# Fitting a nanobody to the helices of PrtN

A protein surface that mixes greasy and polar groups poses an awkward chemical problem. A binder has to shield the hydrocarbon from water without stranding the hydrogen-bonding groups beside it. The site here, on the pyocin activator protein PrtN from Pseudoalteromonas, is such a surface, built from helices and their adjoining loops. Every structure and binding effect below, however plausible, is only a prediction.

The target: MTANSDGSKDMYMLAEDFETQLLRLYGSPVLSGENLSTALGYSSLDAFRQAIHRKTVPVPLYTMENRRGRYAYVKDVADFLATMSHKQP

The starting nanobody: QVQLQESGGGLVQAGGSLRLSCAASGTTDNIAIMGWYRQAPGKEREFVAAITAVGLTLYADSVKGRFTISRDNAKNTVYLQMNSLKPEDTAVYYCAVVVILGTRRPYSPYWGQGTQVTVSS

The predicted pose of the binder on its target:
Amino acid sequence: MTANSDGSKDMYMLAEDFETQLLRLYGSPVLSGENLSTALGYSSLDAFRQAIHRKTVPVPLYTMENRRGRYAYVKDVADFLATMSHKQP
Amino acid sequence: QVQLQESGGGLVQAGGSLRLSCAASGTTDNIAIMGWYRQAPGKEREFVAAITAVGLTLYADSVKGRFTISRDNAKNTVYLQMNSLKPEDTAVYYCAVVVILGTRRPYSPYWGQGTQVTVSS
Repeated sequence: MTANSDGSKDMYMLAEDFETQLLRLYGSPVLSGENLSTALGYSSLDAFRQAIHRKTVPVPLYTMENRRGRYAYVKDVADFLATMSHKQP
Repeated sequence: QVQLQESGGGLVQAGGSLRLSCAASGTTDNIAIMGWYRQAPGKEREFVAAITAVGLTLYADSVKGRFTISRDNAKNTVYLQMNSLKPEDTAVYYCAVVVILGTRRPYSPYWGQGTQVTVSS
């Protein structure tokens, strides 16, 4: 294992850990509604709905075939959370 | 704007404990994740621990079992309890938070000014 300043490896490992924990917590590879809102840290469901309308949600959102509303893949949520792990730009 | 106020650093003997705190203020409606990084002189900043809004945690291998991260969402405050401190834990510890802003590229963390932790033998 190289121990240099390659922050991308640290972020990748953090994302896999978060993905595993999210799968255990929610029991599904996708999140929607209140579960998605709280996993992303929104203060209320209304704040999340406003973010959807304004297109400011930090992960890709998809529609379900037979349902209204938006969902996100757990992997994408985990990747977003793992951005915590390296300095920007 | 988000401001971070760290506290709790200091000088401690090896084997000792410290508890760091970091309070976020300003535009903090949507804090996705909070955490701690550290930087020793001449080294790159390294990840220490993080905690999500729903309480999921992650730790660097070097601190597992010794450090505990916790979060009070009502106070927008993250804590790091550091036990069994070693001289190699000596560093400036930075609080970091990711706030979801109204723009697309916006998940760059906000960083605190840092608090010094020095562990003597």

Numbering runs sequentially along each chain, with no antibody scheme. Substitutions are always in the nanobody, and each design is built on and compared with the current lead, initially the starting sequence.

## 1. L56S

L56, in CDR2, rests against target Q21 and L22. When L56S is introduced, predicted binding is sharply weakened. No reliable pose emerges, so the substitution is dropped. Serine is probably too small and polar to cover this stretch of helix.

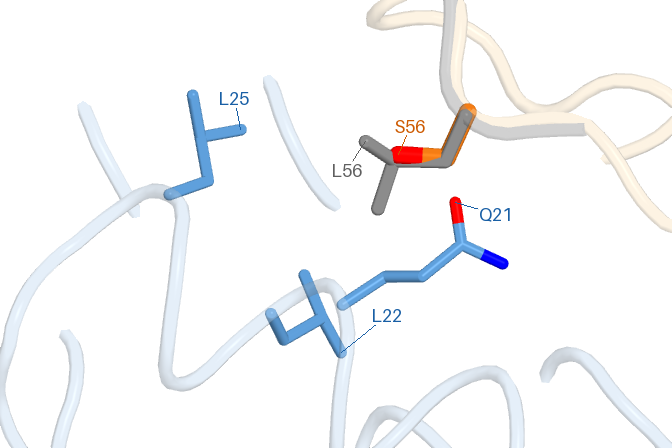
L56S overlaid on the earlier pose near target Q21, L22 and L25, with the old side chain gray, the new one orange and target residues blue. Here and below, any dashes link polar atoms that lie close in one sampled model; the text follows the consensus of the predictions, so the two can differ.

## 2. L56Y and G102N

L56 now becomes tyrosine, while G102 in CDR3, which grazes target T56, becomes asparagine. In this variant, predicted recognition is far poorer. Again the pose is uncertain, and neither substitution can be singled out or kept.

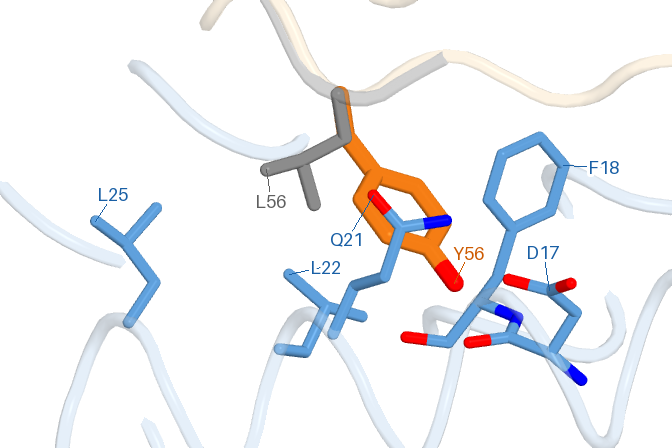
L56Y overlaid on the earlier pose near target F18, Q21 and L22.

## 3. I33L

I33, in CDR1, sits against target F18, L81 and M84. Here is the call for I33L: predicted binding is down. The complex has no dependable pose, and isoleucine stays. Since the two residues are isomers, the position of the branch probably matters.

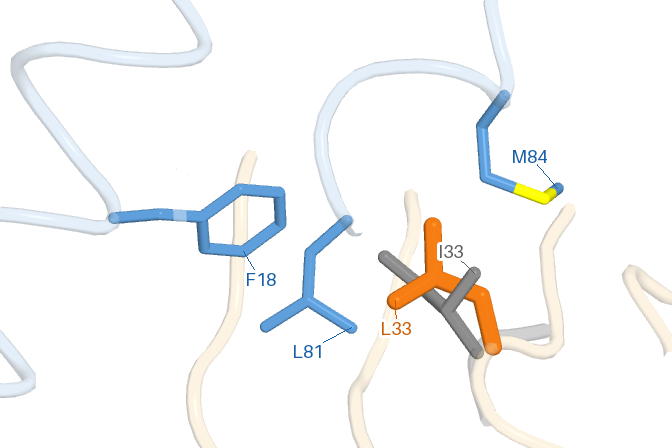
I33L with target F18, L81 and M84.

## 4. I100L

I100, in CDR3, meets target L40, Y42, P58 and F80. With I100L, the modelled complex seems more tightly bound, and this becomes the current lead. Leucine keeps the same partners and may simply fit them more comfortably. Nearby, nanobody N30 replaces D29 in hydrogen bonding to target S43.

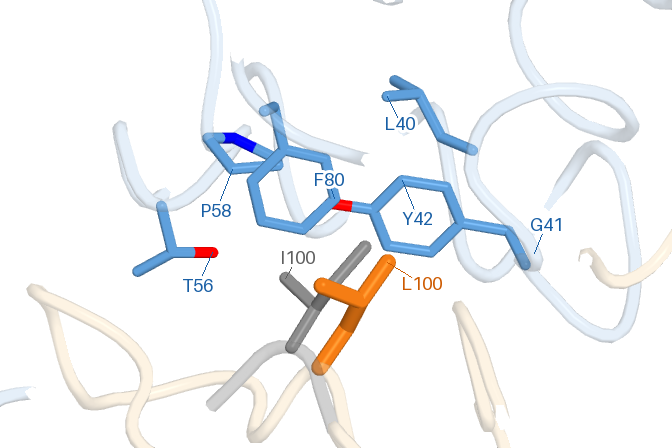
I100L among target L40, Y42, P58 and F80.

## 5. G102L and P109R

In CDR3, G102 makes a backbone hydrogen bond to target T56, and P109 skims target M84. Predicted binding after G102L and P109R is greatly improved, and both enter the current lead.

L102 lies against target Q50 and A51, and its backbone bonds to target R54. R109 donates a hydrogen bond to the target's M84 backbone, which proline cannot do. Added buried surface and polar pairing could each contribute.

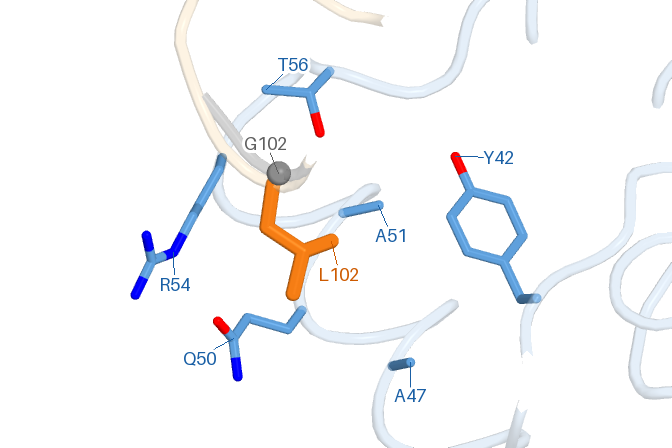
G102L beside target Q50, A51, R54 and T56.

## 6. Y107F

Y107, in CDR3, leans on target F80 and M84. The Y107F variant is predicted to bring no real gain or loss, so tyrosine stays. Phenylalanine keeps both contacts and adds target P58, suggesting that the hydroxyl is dispensable.

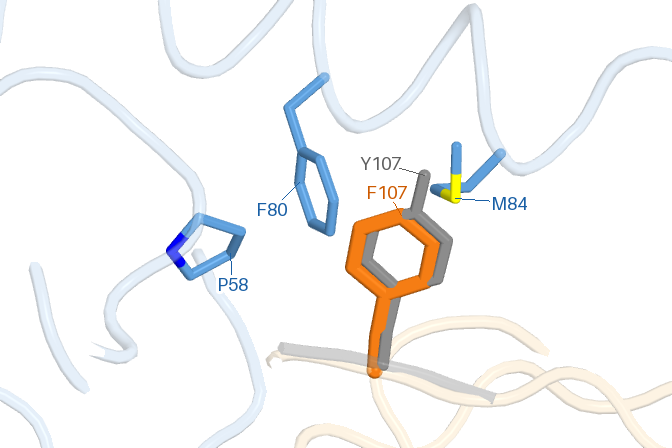
Y107F with target P58, F80 and M84.

## 7. L102G and T103G

L102 engages target Q50, A51 and R54, while T103 only brushes target T56. When both become glycine, predicted binding is weakened and the pair is discarded. The contacts at 102 all but vanish. That suggests the leucine is useful, although consecutive glycines could also loosen the loop.

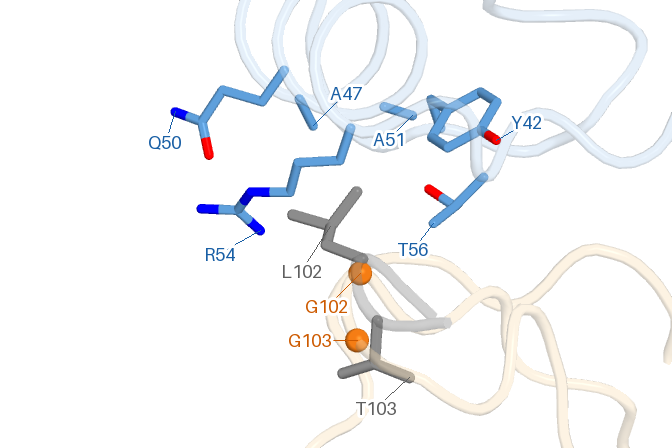
L102G and T103G near target Q50, A51, R54 and T56.

## 8. L58I, L101W and R109E

L58, in CDR2, covers target L14, D17 and F18. L101 hydrogen-bonds through its backbone to target T56, and R109 bonds to the target's M84 backbone. In the L58I, L101W, R109E variant, predicted recognition is intact but no better, so the lead stands.

I58 and W101 preserve the old contacts, while E109 forms a salt bridge with target K87. Position 109 appears able to find a partner with either charge.

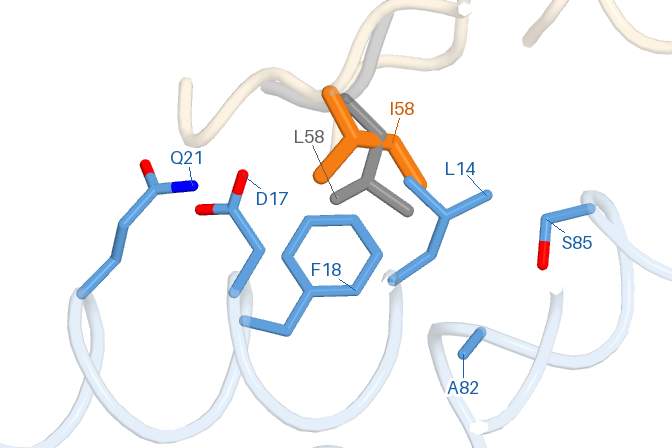
L58I beside target L14, D17 and F18.

## 9. I33V, V54N and L102W

I33 touches target L81 and S85, V54 in CDR2 touches target L25, T38 and A39, and L102 sits by target Q50 and A51. The call for I33V, V54N and L102W: predicted binding is down, and none is kept.

N54 gains a hydrogen bond to target Y26 but gives up L25 and A39. V33 trades target S85 for M84, and W102 spreads across the target helix but loses its backbone bond. Lost nonpolar packing at 54 is one plausible cost.

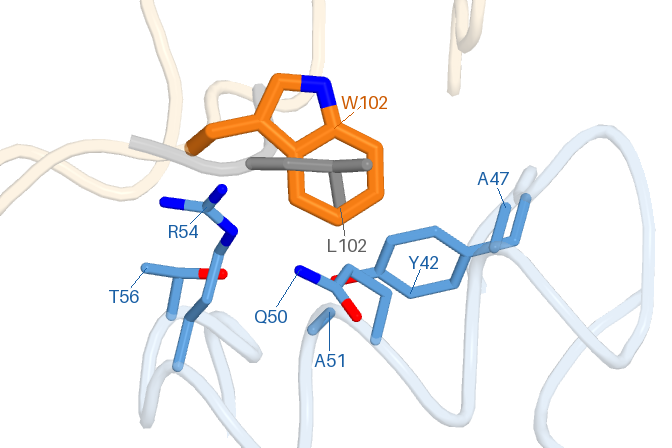
L102W against target A47, Q50, A51 and R54.

## 10. Y107M

Y107 still rests on target F80 and M84. With Y107M, the modelled complex seems just as tightly bound, and the lead is unchanged. Like phenylalanine, methionine covers both and reaches target P58, so a sizeable hydrophobe apparently suffices without a ring.

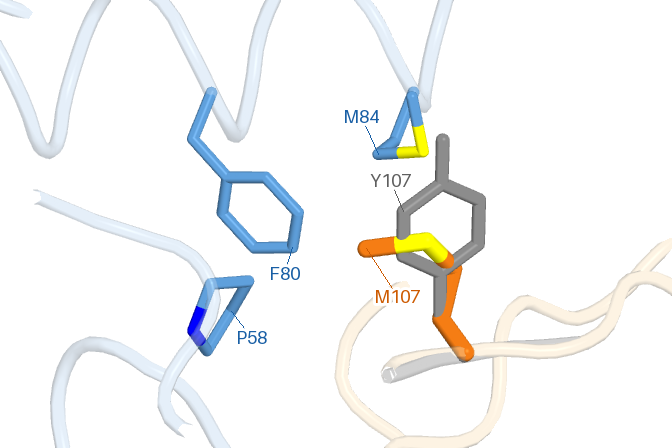
Y107M with target P58, F80 and M84.

## 11. L101I

L101 holds target T56 through its backbone. Predicted binding after L101I is essentially unchanged, and leucine stays. The bond survives, as it does with tryptophan, suggesting that the main chain does the work here.

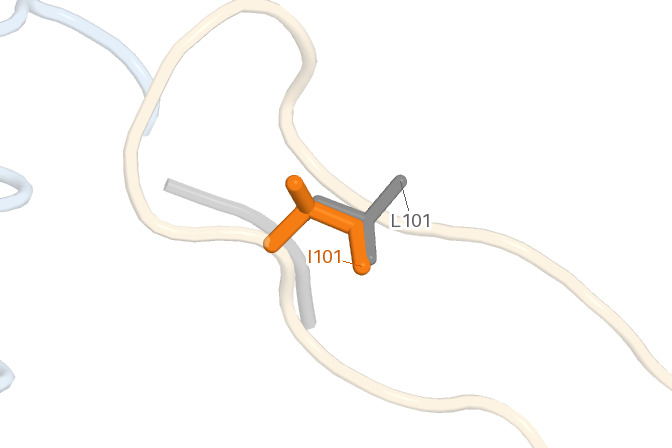
L101I, with no target residue close enough to be drawn.

## 12. A53R, T57A and L100A

In CDR2, A53 lightly contacts target T38 and G41, and T57 makes a backbone bond to target Q21. L100 nestles among target L40, G41, Y42 and F80. The A53R, T57A, L100A variant is predicted to bind far worse and is dropped.

R53 gains a bond to the target's G41 backbone, and A57 keeps the bond to Q21. A100, however, reaches only target Y42, making an underfilled hydrophobic patch the likeliest cause.

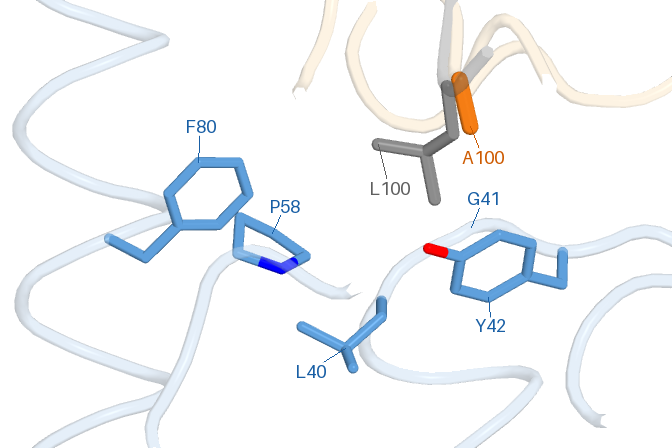
L100A near target L40, Y42 and F80.

## 13. A53R, L58I and L100Y

A53 skirts target G41, L58 covers target L14, D17 and F18, and L100 fills the target's L40–F80 patch. When A53R, L58I and L100Y are introduced, predicted binding is essentially unchanged, so the lead stands.

R53 lies on target G41 and S43, and I58 keeps its partners. Y100 retains leucine's contacts, adds target P58 and bonds to the target's L40 backbone. Arginine at 53 is tolerable here, which strengthens the suspicion against L100A.

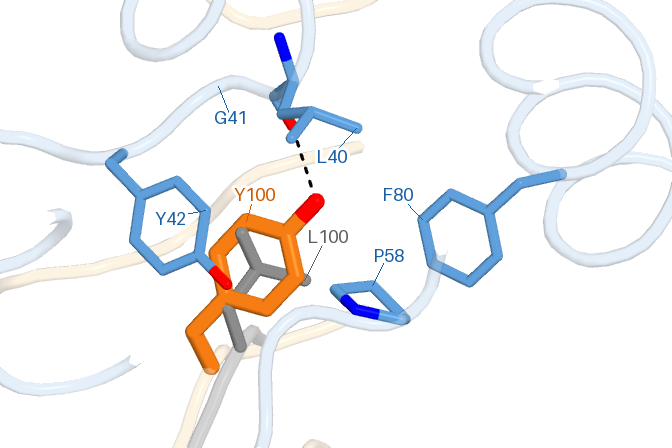
L100Y among target L40, G41, Y42, P58 and F80.

## 14. L58A and L100F

L58 and L100 start from those same two patches. In the L58A, L100F variant, predicted recognition is intact without improving, and neither is adopted. F100 adds target P58, while A58 retains only target F18. Either the effects cancel or the leucine at 58 contributes little.

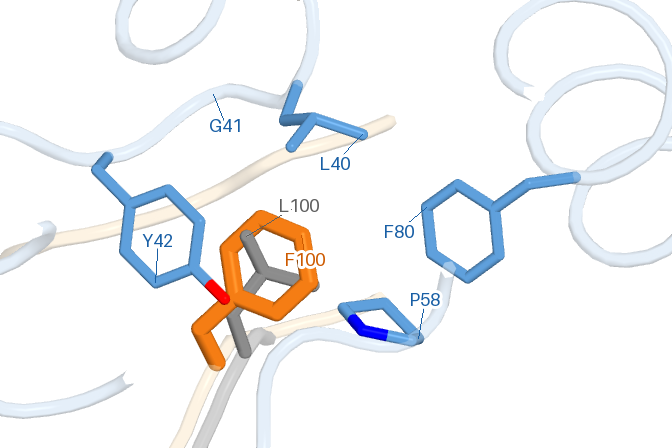
L100F among target L40, Y42, P58 and F80.

## 15. A32D and R104G

A32, in CDR1, sits at the edge of target L40 and G41, and R104, in CDR3, grazes target T56. The call for A32D and R104G: predicted binding is sharply down, and the pair is rejected.

D32 finds no lasting partner, while G104 remains peripheral. A carboxylate beside a nonpolar patch may lose water without compensation, though the contacts alone do not establish this.

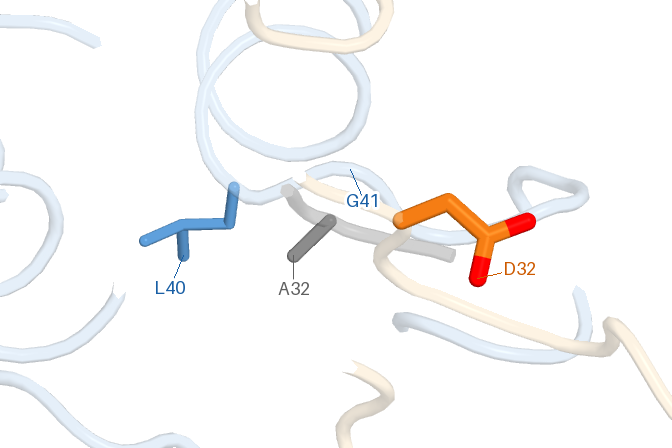
A32D near target L40 and G41.

## 16. L58G, V99R and R104G

L58 covers target L14, D17 and F18, V99 in CDR3 has no stable contact, and R104 grazes target T56. With L58G, V99R and R104G, the modelled complex seems more tightly bound, and all three join the current lead.

None of the new residues makes substantial contact, so their contacts do not explain the gain. Elsewhere, nanobody N30 and R45 gain backbone bonds to target S43 and Q88, respectively, perhaps reflecting a shifted pose. R104G's presence here points to A32D as the trouble in design 15.

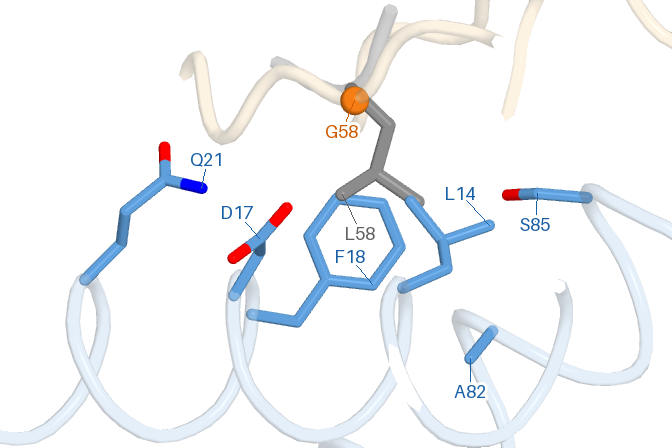
L58G near target L14, D17 and F18.

## 17. L102I, T103S and G104Q

L102 now touches target Y42, A47 and Q50, with a backbone bond to target T56. T103 meets target R54, and G104 is peripheral. Predicted binding after L102I, T103S and G104Q is about the same, so the lead stands.

I102 trades target Y42 for A51 and keeps the bond, while S103 and Q104 behave like their predecessors. This stretch seems to accommodate modest changes.

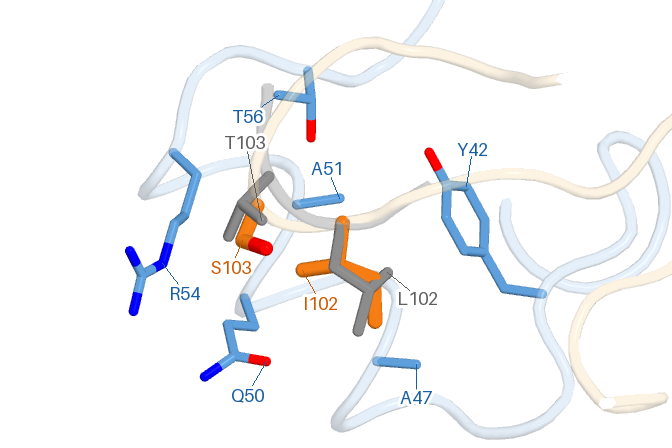
L102I and T103S near target A47, Q50, A51 and R54.

## 18. I33L, V54S and L102H

I33 contacts target L81, M84 and S85, V54 contacts target L25, T38 and A39, and L102 spans target Y42, A47 and Q50. The I33L, V54S, L102H variant is predicted to bind worse and is dropped.

L33 keeps only target S85, S54 scarcely reaches its neighbors, and H102 loses the backbone bond to target T56. Any could contribute, and I33L is already unfavorable alone.

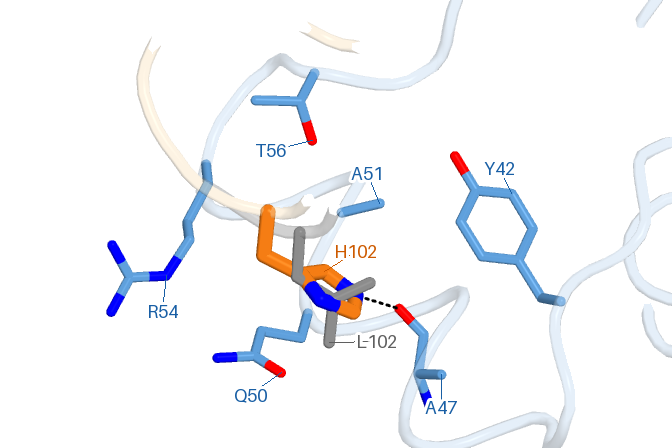
L102H beside target A47, Q50 and A51.

## 19. I31V, L56Y and L102V

I31, in CDR1, brushes target G41, L56 lies on target F18, Q21 and L22, and L102 spans target Y42, A47 and Q50. When I31V, L56Y and L102V are introduced, predicted binding is greatly weakened, and none is kept.

V31 stays marginal, and V102 loses packing against target Y42 and Q50. Y56 adds target L25 and a bond to the Q21 backbone, but nanobody V54 loses L25 and A39. The ring may crowd its neighbor, consistent with design 2, though neither design isolates it.

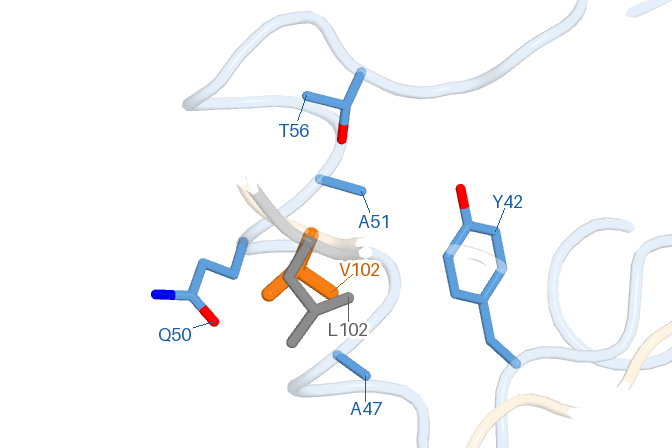
L102V near target Y42, A47, Q50 and T56.

## What PrtN wants from a binder

The best design overall is design 16, carrying L58G, V99R, I100L, G102L, R104G and P109R. It has a confidently modelled interface and is predicted to bind far better than the starting nanobody.

Its sequence: QVQLQESGGGLVQAGGSLRLSCAASGTTDNIAIMGWYRQAPGKEREFVAAITAVGLTGYADSVKGRFTISRDNAKNTVYLQMNSLKPEDTAVYYCAVVRLLLTGRPYSRYWGQGTQVTVSS

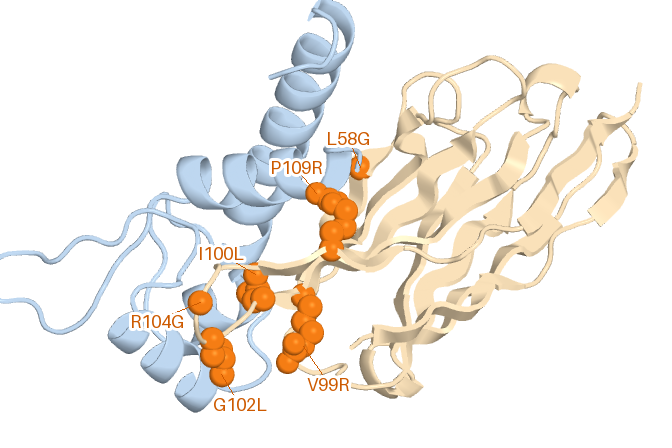
The final complex, with the target pale blue, the nanobody pale orange and side chains that differ from the start as orange spheres.

The predictions favor well-fitted hydrophobic side chains at a few nanobody positions: isoleucine at 33 against target L81 and M84, valine at 54 against target L25 and A39, and leucine at 56 against target F18, Q21 and L22. Position 100 needs enough bulk to cover target L40, Y42 and F80, with leucine favored and aromatics apparently tolerated. Leucine or isoleucine suits 102, beside target A47 and Q50.

There is more freedom elsewhere. Position 107 accepts several large hydrophobes, 101 works through its backbone, 109 can pair with the target using either charge, and 58 can do without a side chain.

The predictions argue against serine at 56 and leucine at 33. Less directly, since these come with other substitutions, they disfavor tyrosine at 56, aspartate at 32, polar residues at 54, alanine at 100 and a return to glycine at 102. A new hydrogen bond is no guarantee of better predicted binding when nonpolar packing is lost alongside it.